The target is a eukaryotic prenyltransferase alpha-alpha toroid domain-containing protein.

Target sequence: MSALGERCHLYLCCFLNRSKLSIRDNLYKFMLLMKDKSGAFRMHDGGEIDVRACYTAISVASLVNILDDELAKGVGNYIASCQTYEGGIAGEPSAEAHGGYTFCGLAAMVLLNEVEKLDLPSLIGWVAFRQGVECGFQGRTNKLVDGCYSFWQVKYRYRI

Starting minibinder: SLFEFLFKFMYEFLDYADDNDDFSFDEFRAGVKSYKDEKHDPLDRFEEVVEDDDDKDEVKELFEQLLELMEKAFDKVKEIMEDYEDKKNS

Predicted starting complex, target first:
């Protein structure tokens, strides 16, 4: 059991005391139906695969404590294949990177504890370049919310 | 089904937040926050589609928890990037 999985368990156990069992079973079955052989998820039956769908599936599964090896299988590899040579993450392989896809991809990899599969120097460079262009015209807020920091330190054990 | 609706709703929500060609993390985060503050039409439609009051409350609570997790994930992603830059510069 990964360190991130253990911390996710502690947080989600409090939530699951309030969740119905039938909801969790039906969510699991639906996620398996939406899972593609590439490792990615579709948003609906017959839909296209998308890094945002991957984040949605992984975050929901993590929150309700149904994430297992079968749901996670191949997701990290798929997300890594969506990273462009500029460093950002696209919605699918060979597409253009966007900030939303980059957030969803990186956040999913944090929840999967597979961040090391990404080229982090390139990703950080991509984000800094886009922030630098925008910050040249306006101030921005990058302050961390105190509660969010405490949340990550208590509920998620992240190993670098 | 109800779960197809939840996933479609999350997809539309993420798509709303990612609504700019020159998008950045800060703009995406602002979009997520703006959606949460404005009580968007998809959330109202979601509540209208769910018939069972117990299921409606549980799914709504799950959605609010997903929004909170997403906000905390923004902070964690930013922390990871800042920690990396600090190590590189020190």
């Amino acid at each position: 059991m990964s360190a991130l999985g253990e911390r996710c368990h502690l947080y989600l156990c409090c939530f699951l005391n309030r969740s119905k069992l039938s909801i969790r079973d039906n969510l699991y079955k639906f996620m398996l139906l939406m899972k593609d052989k590439s490792g990615a998820f579709r948003m609906h039956d017959g839909g296209e695969i998308d890094v945002r769908a991957c984040y949605t599936a992984i975050s929901v599964a993590s929150l309700v404590n149904i994430l297992d090896d079968e749901l996670a299988k191949g997701v990290g590899n798929y997300i890594a294949s969506c990273q462009t040579y500029e460093g950002g993450i696209a919605g699918e392989p060979s597409a253009e990177a966007h900030g939303g896809y980059t957030f969803c991809g990186l956040a999913a990899m944090v929840l999967l504890n597979e961040v090391e599969k990404l080229d982090l120097p390139s990703l950080i460079g991509w984000v800094a370049f886009r922030q630098g262009v925008e910050c040249g015209f306006q101030g921005r807020t990058n302050k961390l919310v105190d509660g969010c920091y405490s949340f990550w330190q208590v509920k998620y054990r992240y190993r670098i | 089904s109800l779960f197809e609706f939840l996933f479609k709703f999350m997809y539309e929500f993420l798509d709303y937040a990612d609504d700019n060609d020159d998008f950045s993390f800060d703009e995406f985060r602002a979009g997520v926050k703006s959606y949460k503050d404005e009580k968007h039409d998809p959330l109202d439609r979601f509540e209208e589609v769910v018939e069972d009051d117990d299921d409606k409350d549980e799914v709504k609570e799950l959605f609010e928890q997903l929004l909170e997790l997403m906000e905390k994930a923004f902070d964690k992603v930013k922390e990871i990037m800042e920690d990396y830059e600090d190590k590189k510069n020190s």

All structures and binding effects described here are computed predictions, not laboratory measurements.

## Variant 1: Helix 1 and beyond

K8R+L14A+D22Q+E68S scored below the starting design, which remained the template. The binder's L14, on helix 1, had rested against target R52 and C104, while the other three positions made little or no contact. Alanine lacks leucine's reach, making L14A the likeliest cause, though the variant could not be placed reliably on the target.

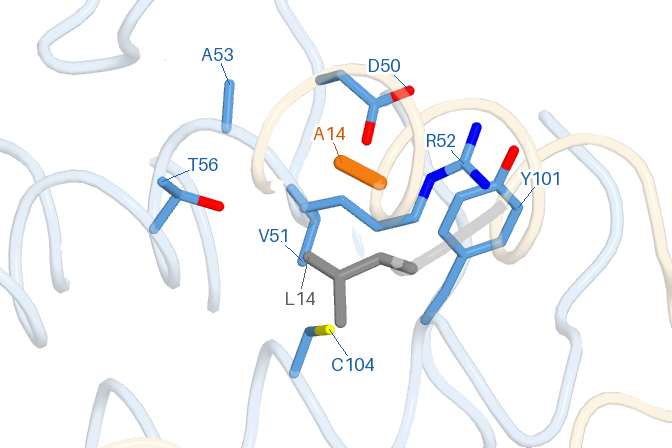
L14A overlaid on the earlier pose near target R52, T56 and C104, with the old side chain gray, the new one orange and target residues blue. In every panel, a dashed line is a polar contact in that particular model; the discussion ignores those that don't recur across predictions.

## Variant 2: Two sites on helix 4

F74A+E85Q also scored below the template, and its binding mode was uncertain. Binder F74 had leaned on target F103, whereas E85 only grazed target I124. Cutting a ring back to a methyl group may have left a gap in the hydrophobic interface.

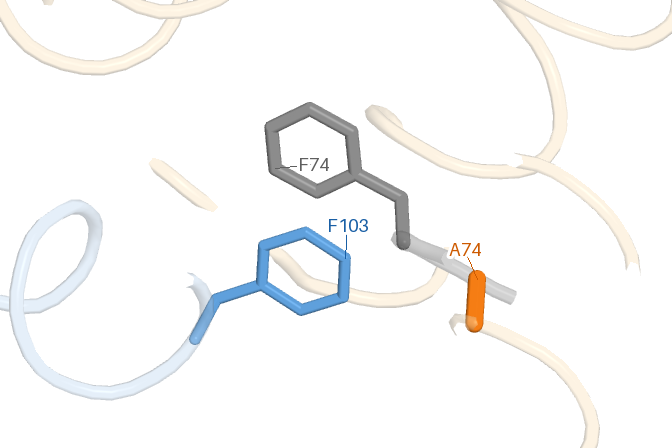
F74A beside target F103.

## Variant 3: Aromatics on helix 1

With F3R+Y11Q+D75E+V77M, the design scored below the template and had no dependable pose. Binder F3 had covered target L27 and F30, and binder Y11 had lain against target M43, D50 and R52, hydrogen-bonding to the arginine. Replacing both rings with flexible polar chains plausibly weakened this packing. V77M also altered a residue facing target L106 and A107, so the blame cannot be pinned down.

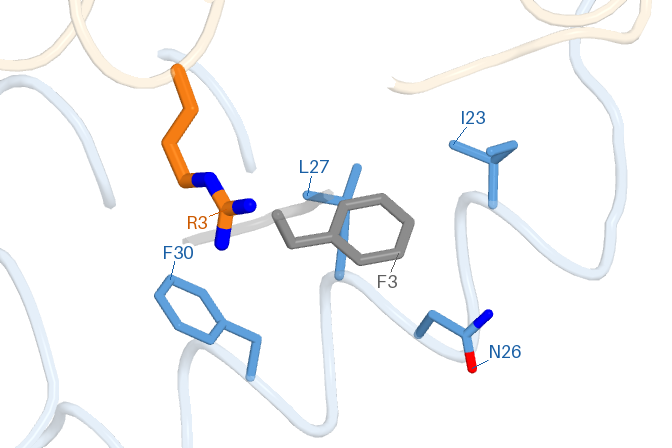
F3R overlaid on the earlier pose beside target I23, N26, L27 and F30.

## Variant 4: Similar side chains

F3M+D15E+R29K+M81I scored below the template, again without a trustworthy pose. Every mutation preserved charge or hydrophobicity, but shape may have mattered too. Binder F3 lost its ring, D15's salt bridge to target R52 would have had to accommodate a longer chain, and M81 became branched beside target I124 and V127.

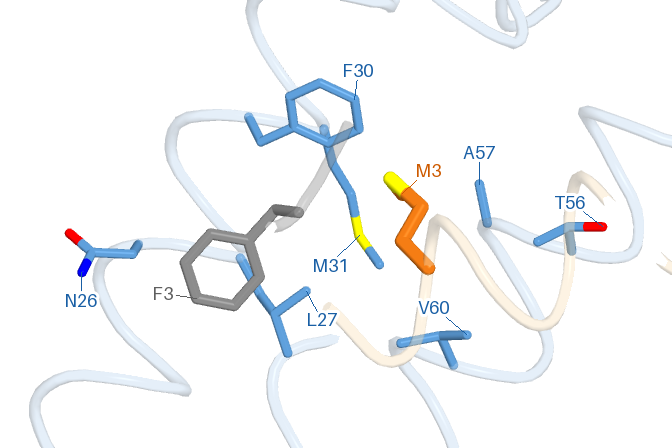
F3M overlaid on the earlier pose near target L27, F30 and M31.

## Variant 5: The first loop and its neighbors

Y16H+D18M+F25L+K72I scored far above the template and replaced it. In the binder's first loop, D18 had touched only target G100. After a shift in pose, M18 reached target R52, H98, G100 and Y101. Methionine can follow an uneven surface without the cost of burying a charge, which makes it a plausible source of the gain.

Binder L25 kept only target F103 from the broader patch that F25 had covered. I72 lost the lysine's contact with target F151, and position 16 had no steady partner before or after.

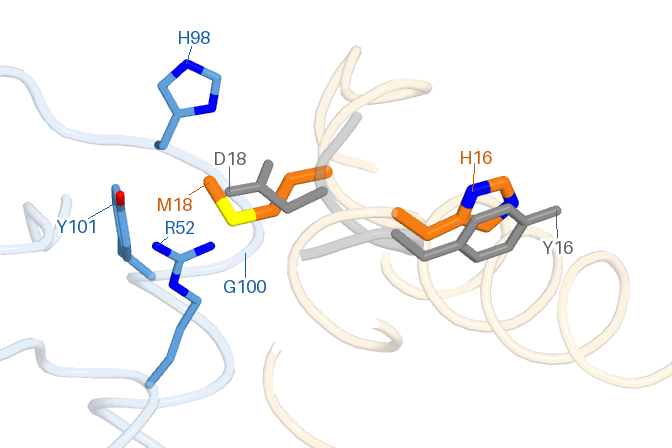
D18M and Y16H with target R52, H98, G100 and Y101.

## Variant 6: Positions 3 and 7

F3M+F7I+D21E+Q65L scored far below the new template. Binder M3 held on to target I23 and L27 but lost N26 and F30, while I7 no longer reached target T56 and A57. The two phenylalanines apparently filled this surface better than their aliphatic replacements.

Binder E21 gained a hydrogen bond to target R130 and L65 reached target Y11, but the pose moved and helix 4 lost contacts with target A107, V110 and L120.

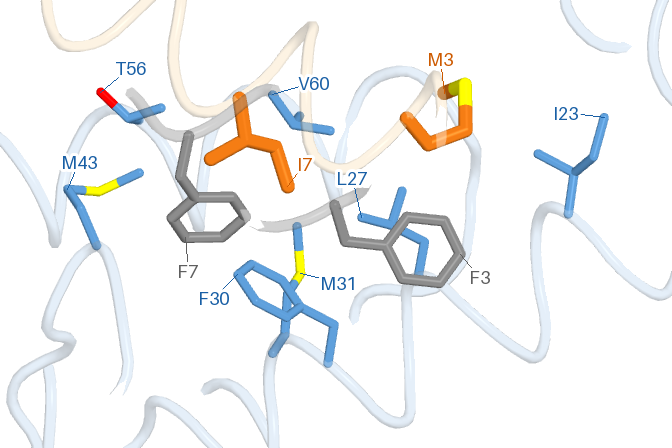
F7I and F3M near target I23, L27, F30, M43 and T56.

## Variant 7: Position 14 again

L14Y+S24K scored far below the template, and no convincing complex emerged. Binder S24 had only brushed target Q131, so suspicion fell on L14. Tyrosine may have been too bulky between target R52 and C104. Together with the alanine variant, this suggested a site suited to leucine's size.

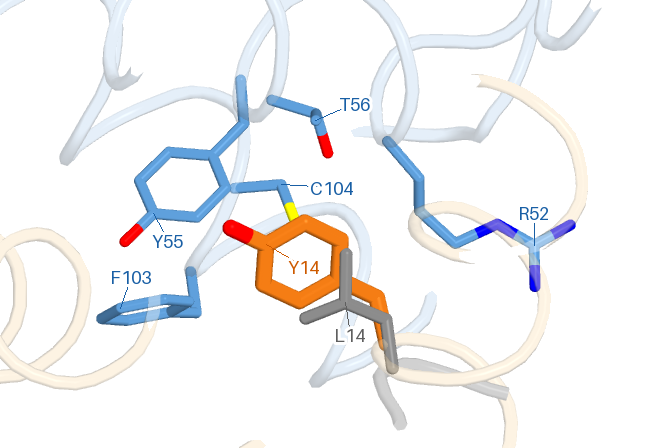
L14Y overlaid on the earlier pose among target R52, Y55, T56, F103 and C104.

## Variant 8: The middle of helix 4

E4A+A73L+F74I+M81L scored above the template and was carried forward. Binder A73 had touched only target F103. In the shifted pose, L73 reached target Y55, A107, V110 and L111, probably filling hydrophobic space that alanine had left empty.

Binder I74 still met target F103, so a ring was not essential there, although the earlier alanine may have been too small. A4 stayed against target F30, and L81 kept target I124 while losing V127.

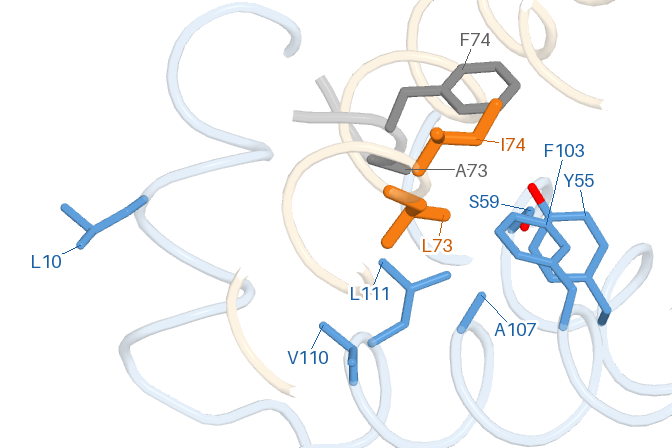
A73L and F74I with target Y55, F103, A107, V110 and L111.

## Variant 9: The loop's phenylalanine

A4F+D21N+F23S+E58L scored below the template. Binder F23 had nestled among target G99, T102, F103, W126 and V127, and serine gave up that whole patch. N21 also lost the aspartate's hydrogen bond to target H98. Losing these loop anchors probably outweighed the new contacts of binder F4 with target H44 and binder L58 with target F15.

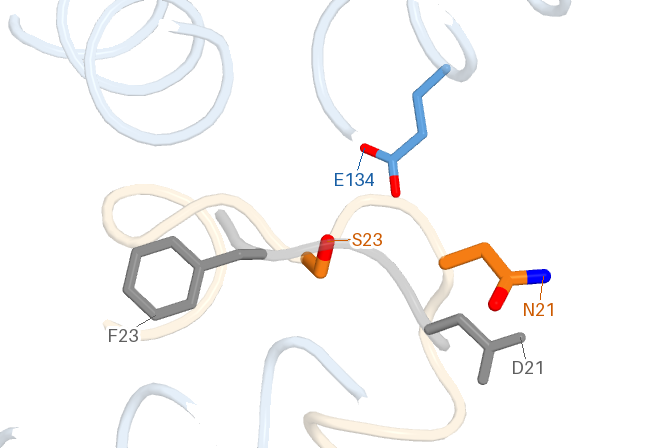
F23S and D21N near target E134, with the old binder overlaid on the new pose.

## Variant 10: The start of helix 4

D22E+D55W+L62Y+Q65L scored far below the template. Binder W55 found target I23, Y62 exchanged target L63 for F15, V60 and V64, and L65 kept the glutamine's partners. Meanwhile, E22 lost the aspartate's salt bridge to target R140, and binder L14 came away from target R52. Those losses may have contributed, but the contacts do not fully explain so large a drop.

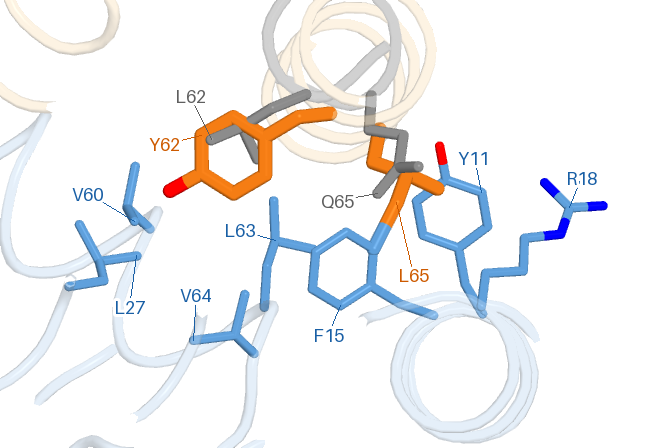
L62Y and Q65L near target F15, V60, L63 and V64.

## Variant 11: A charge reversal on helix 3

F5L+N20S+R45E+L66A scored about level with the template, which was kept. Binder R45 had touched target F151, K155 and Y156 and hydrogen-bonded to the backbone of V154, and glutamate did none of this. A66 lost most of the leucine's packing against target S59, V60 and L63, while S20 gained a hydrogen bond to target H98. Either the lost contacts mattered little or the shifted pose compensated for them.

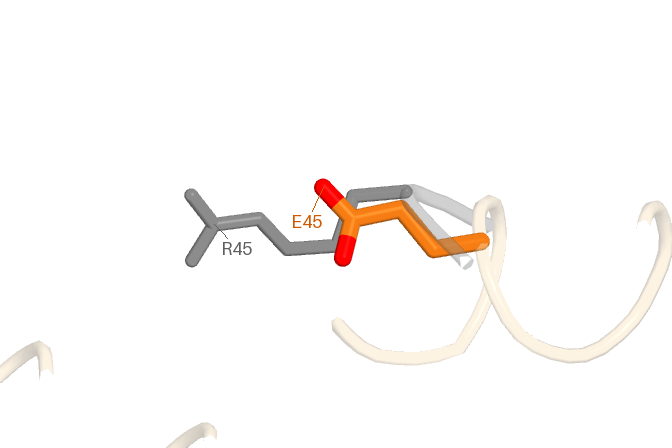
R45E, with the old binder overlaid on the new pose and no target residue close enough to draw.

## Variant 12: Larger rings and a carboxylate

The combination F23Y+F28W+E48T+L81D scored far below the template. Binder Y23 left the phenylalanine's patch and merely skimmed target Y149 and S150, perhaps because the added hydroxyl did not fit. W28 still met target F103, but D81 lost target I124, a nonpolar partner with little to offer a charge. Either loss could have driven the decline.

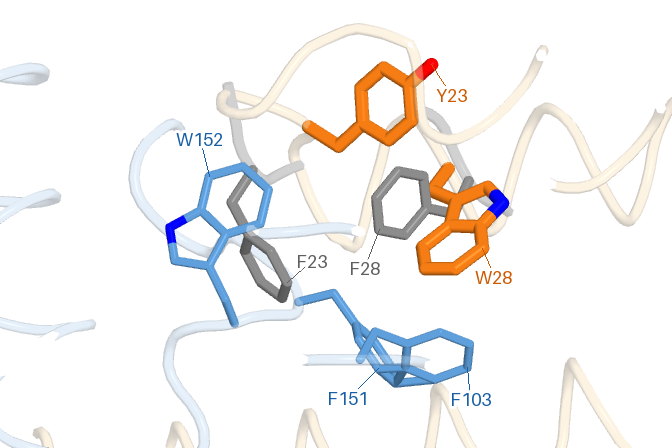
F23Y and F28W near target F103, F151 and W152, with the old binder overlaid on the new pose.

## Variant 13: Further along helix 4

L69F+K88L scored above the template and took its place. Binder F69 kept the leucine's contacts with target S59, L63 and L111 and added target Y11. Near the binder's C terminus, K88 had lacked a steady partner, but L88 settled against target P121 and I124. Both mutations extended the hydrophobic face of helix 4, so either may have helped. The pose also shifted, giving binder D22 a salt bridge to target R130.

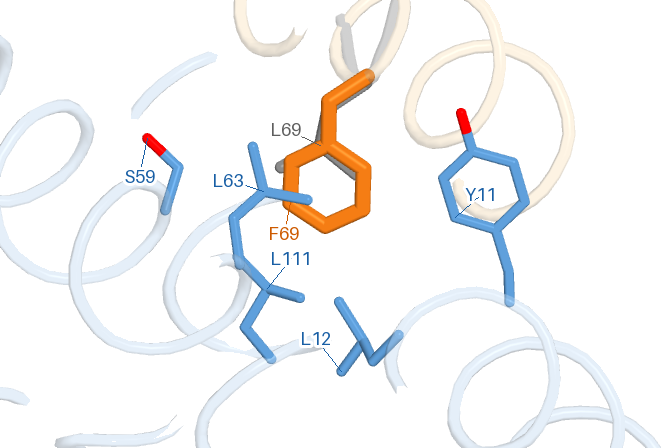
L69F among target Y11, L12, S59, L63 and L111.

## Variant 14: Positions 76 and 84

K76I+Y84P scored far below the template. Binder position 76 switched from target L4 to Y11, and position 84 from target L120 to I124. Proline lacks the backbone NH that helical hydrogen bonding needs, so it may have distorted the end of helix 4. Consistent with that, nearby binder L88 lost target P121.

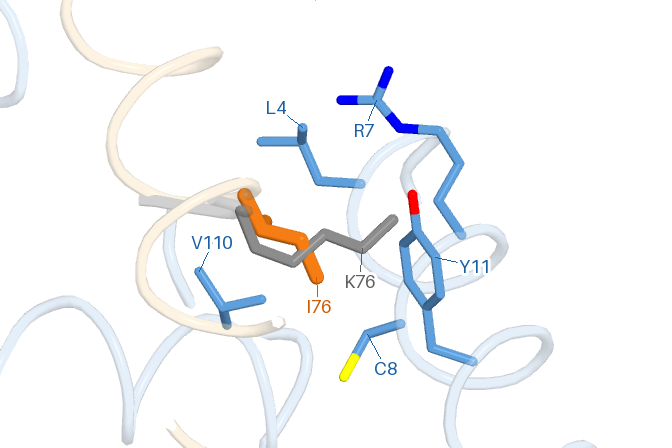
K76I near target L4, Y11 and V110.

## Variant 15: Around target F103

F3Y+L14M+L25E+M70I scored far below the template. Binder Y3 kept all of the phenylalanine's partners and added a hydrogen bond to target N26, so the trouble probably lay elsewhere. M14 lost target R52 and Y55 while gaining F103, and both E25 and I70 left F103. Glutamate seems a poor match for that aromatic surface. In the shifted pose, the binder's loop also lost its backbone hydrogen bond to target G99 and its salt bridge to R130.

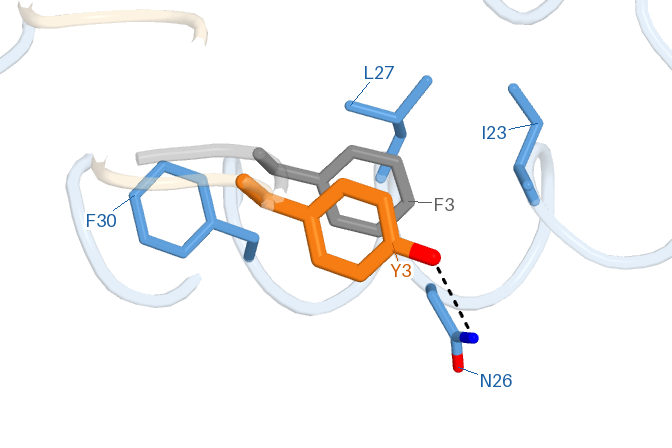
F3Y with target I23, N26, L27 and F30.

## What the predictions favor

The best design was variant 13, which scored far above the start and had a confidently predicted interface. It accumulated Y16H+D18M+F25L+K72I, then E4A+A73L+F74I+M81L, and finally L69F+K88L.

Final sequence: SLFAFLFKFMYEFLDHAMDNDDFSLDEFRAGVKSYKDEKHDPLDRFEEVVEDDDDKDEVKELFEQLLEFMEILIDKVKEILEDYEDKLNS

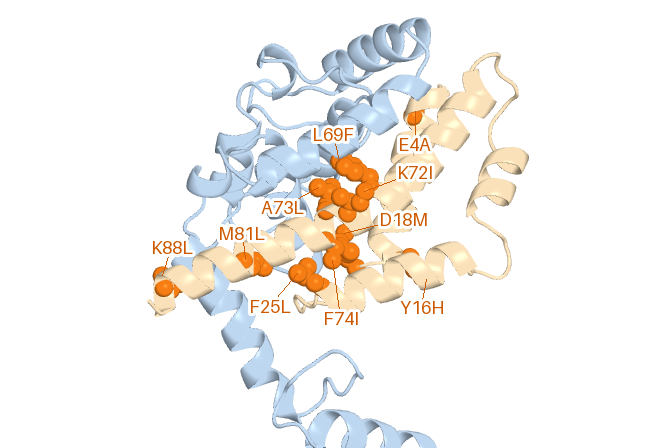
The final complex, with the target pale blue, the binder pale orange and side chains that differ from the start as orange spheres.

Because mutations always came in groups, the preferences at individual positions are inferences. On binder helix 1, the predictions favor phenylalanines at 3 and 7 around target F30, and leucine at 14 against target R52, Y55 and C104. Binder Y11 and D15 flank target R52, with the aspartate supplying a salt bridge.

In the binder's loop, they favor methionine at 18, phenylalanine at 23, and aspartates at 21 and 22 for target H98 and R130. Target F103 is the hydrophobic hub, surrounded by binder M18, F23, L25, F28, M70, I74 and V77. Along helix 4, they favor a long nonpolar face: F69 and L73 near target L111, L81 on target L106, and L88 on target P121 and I124.

The predictions argue against resizing binder L14, replacing F23 even with tyrosine, or removing the rings of helix 1. They also disfavor acidic residues at 25 or 81 and proline in helix 4. Added bulk was not enough on its own, and the higher-scoring variants extended hydrophobic contact while keeping these anchors in place.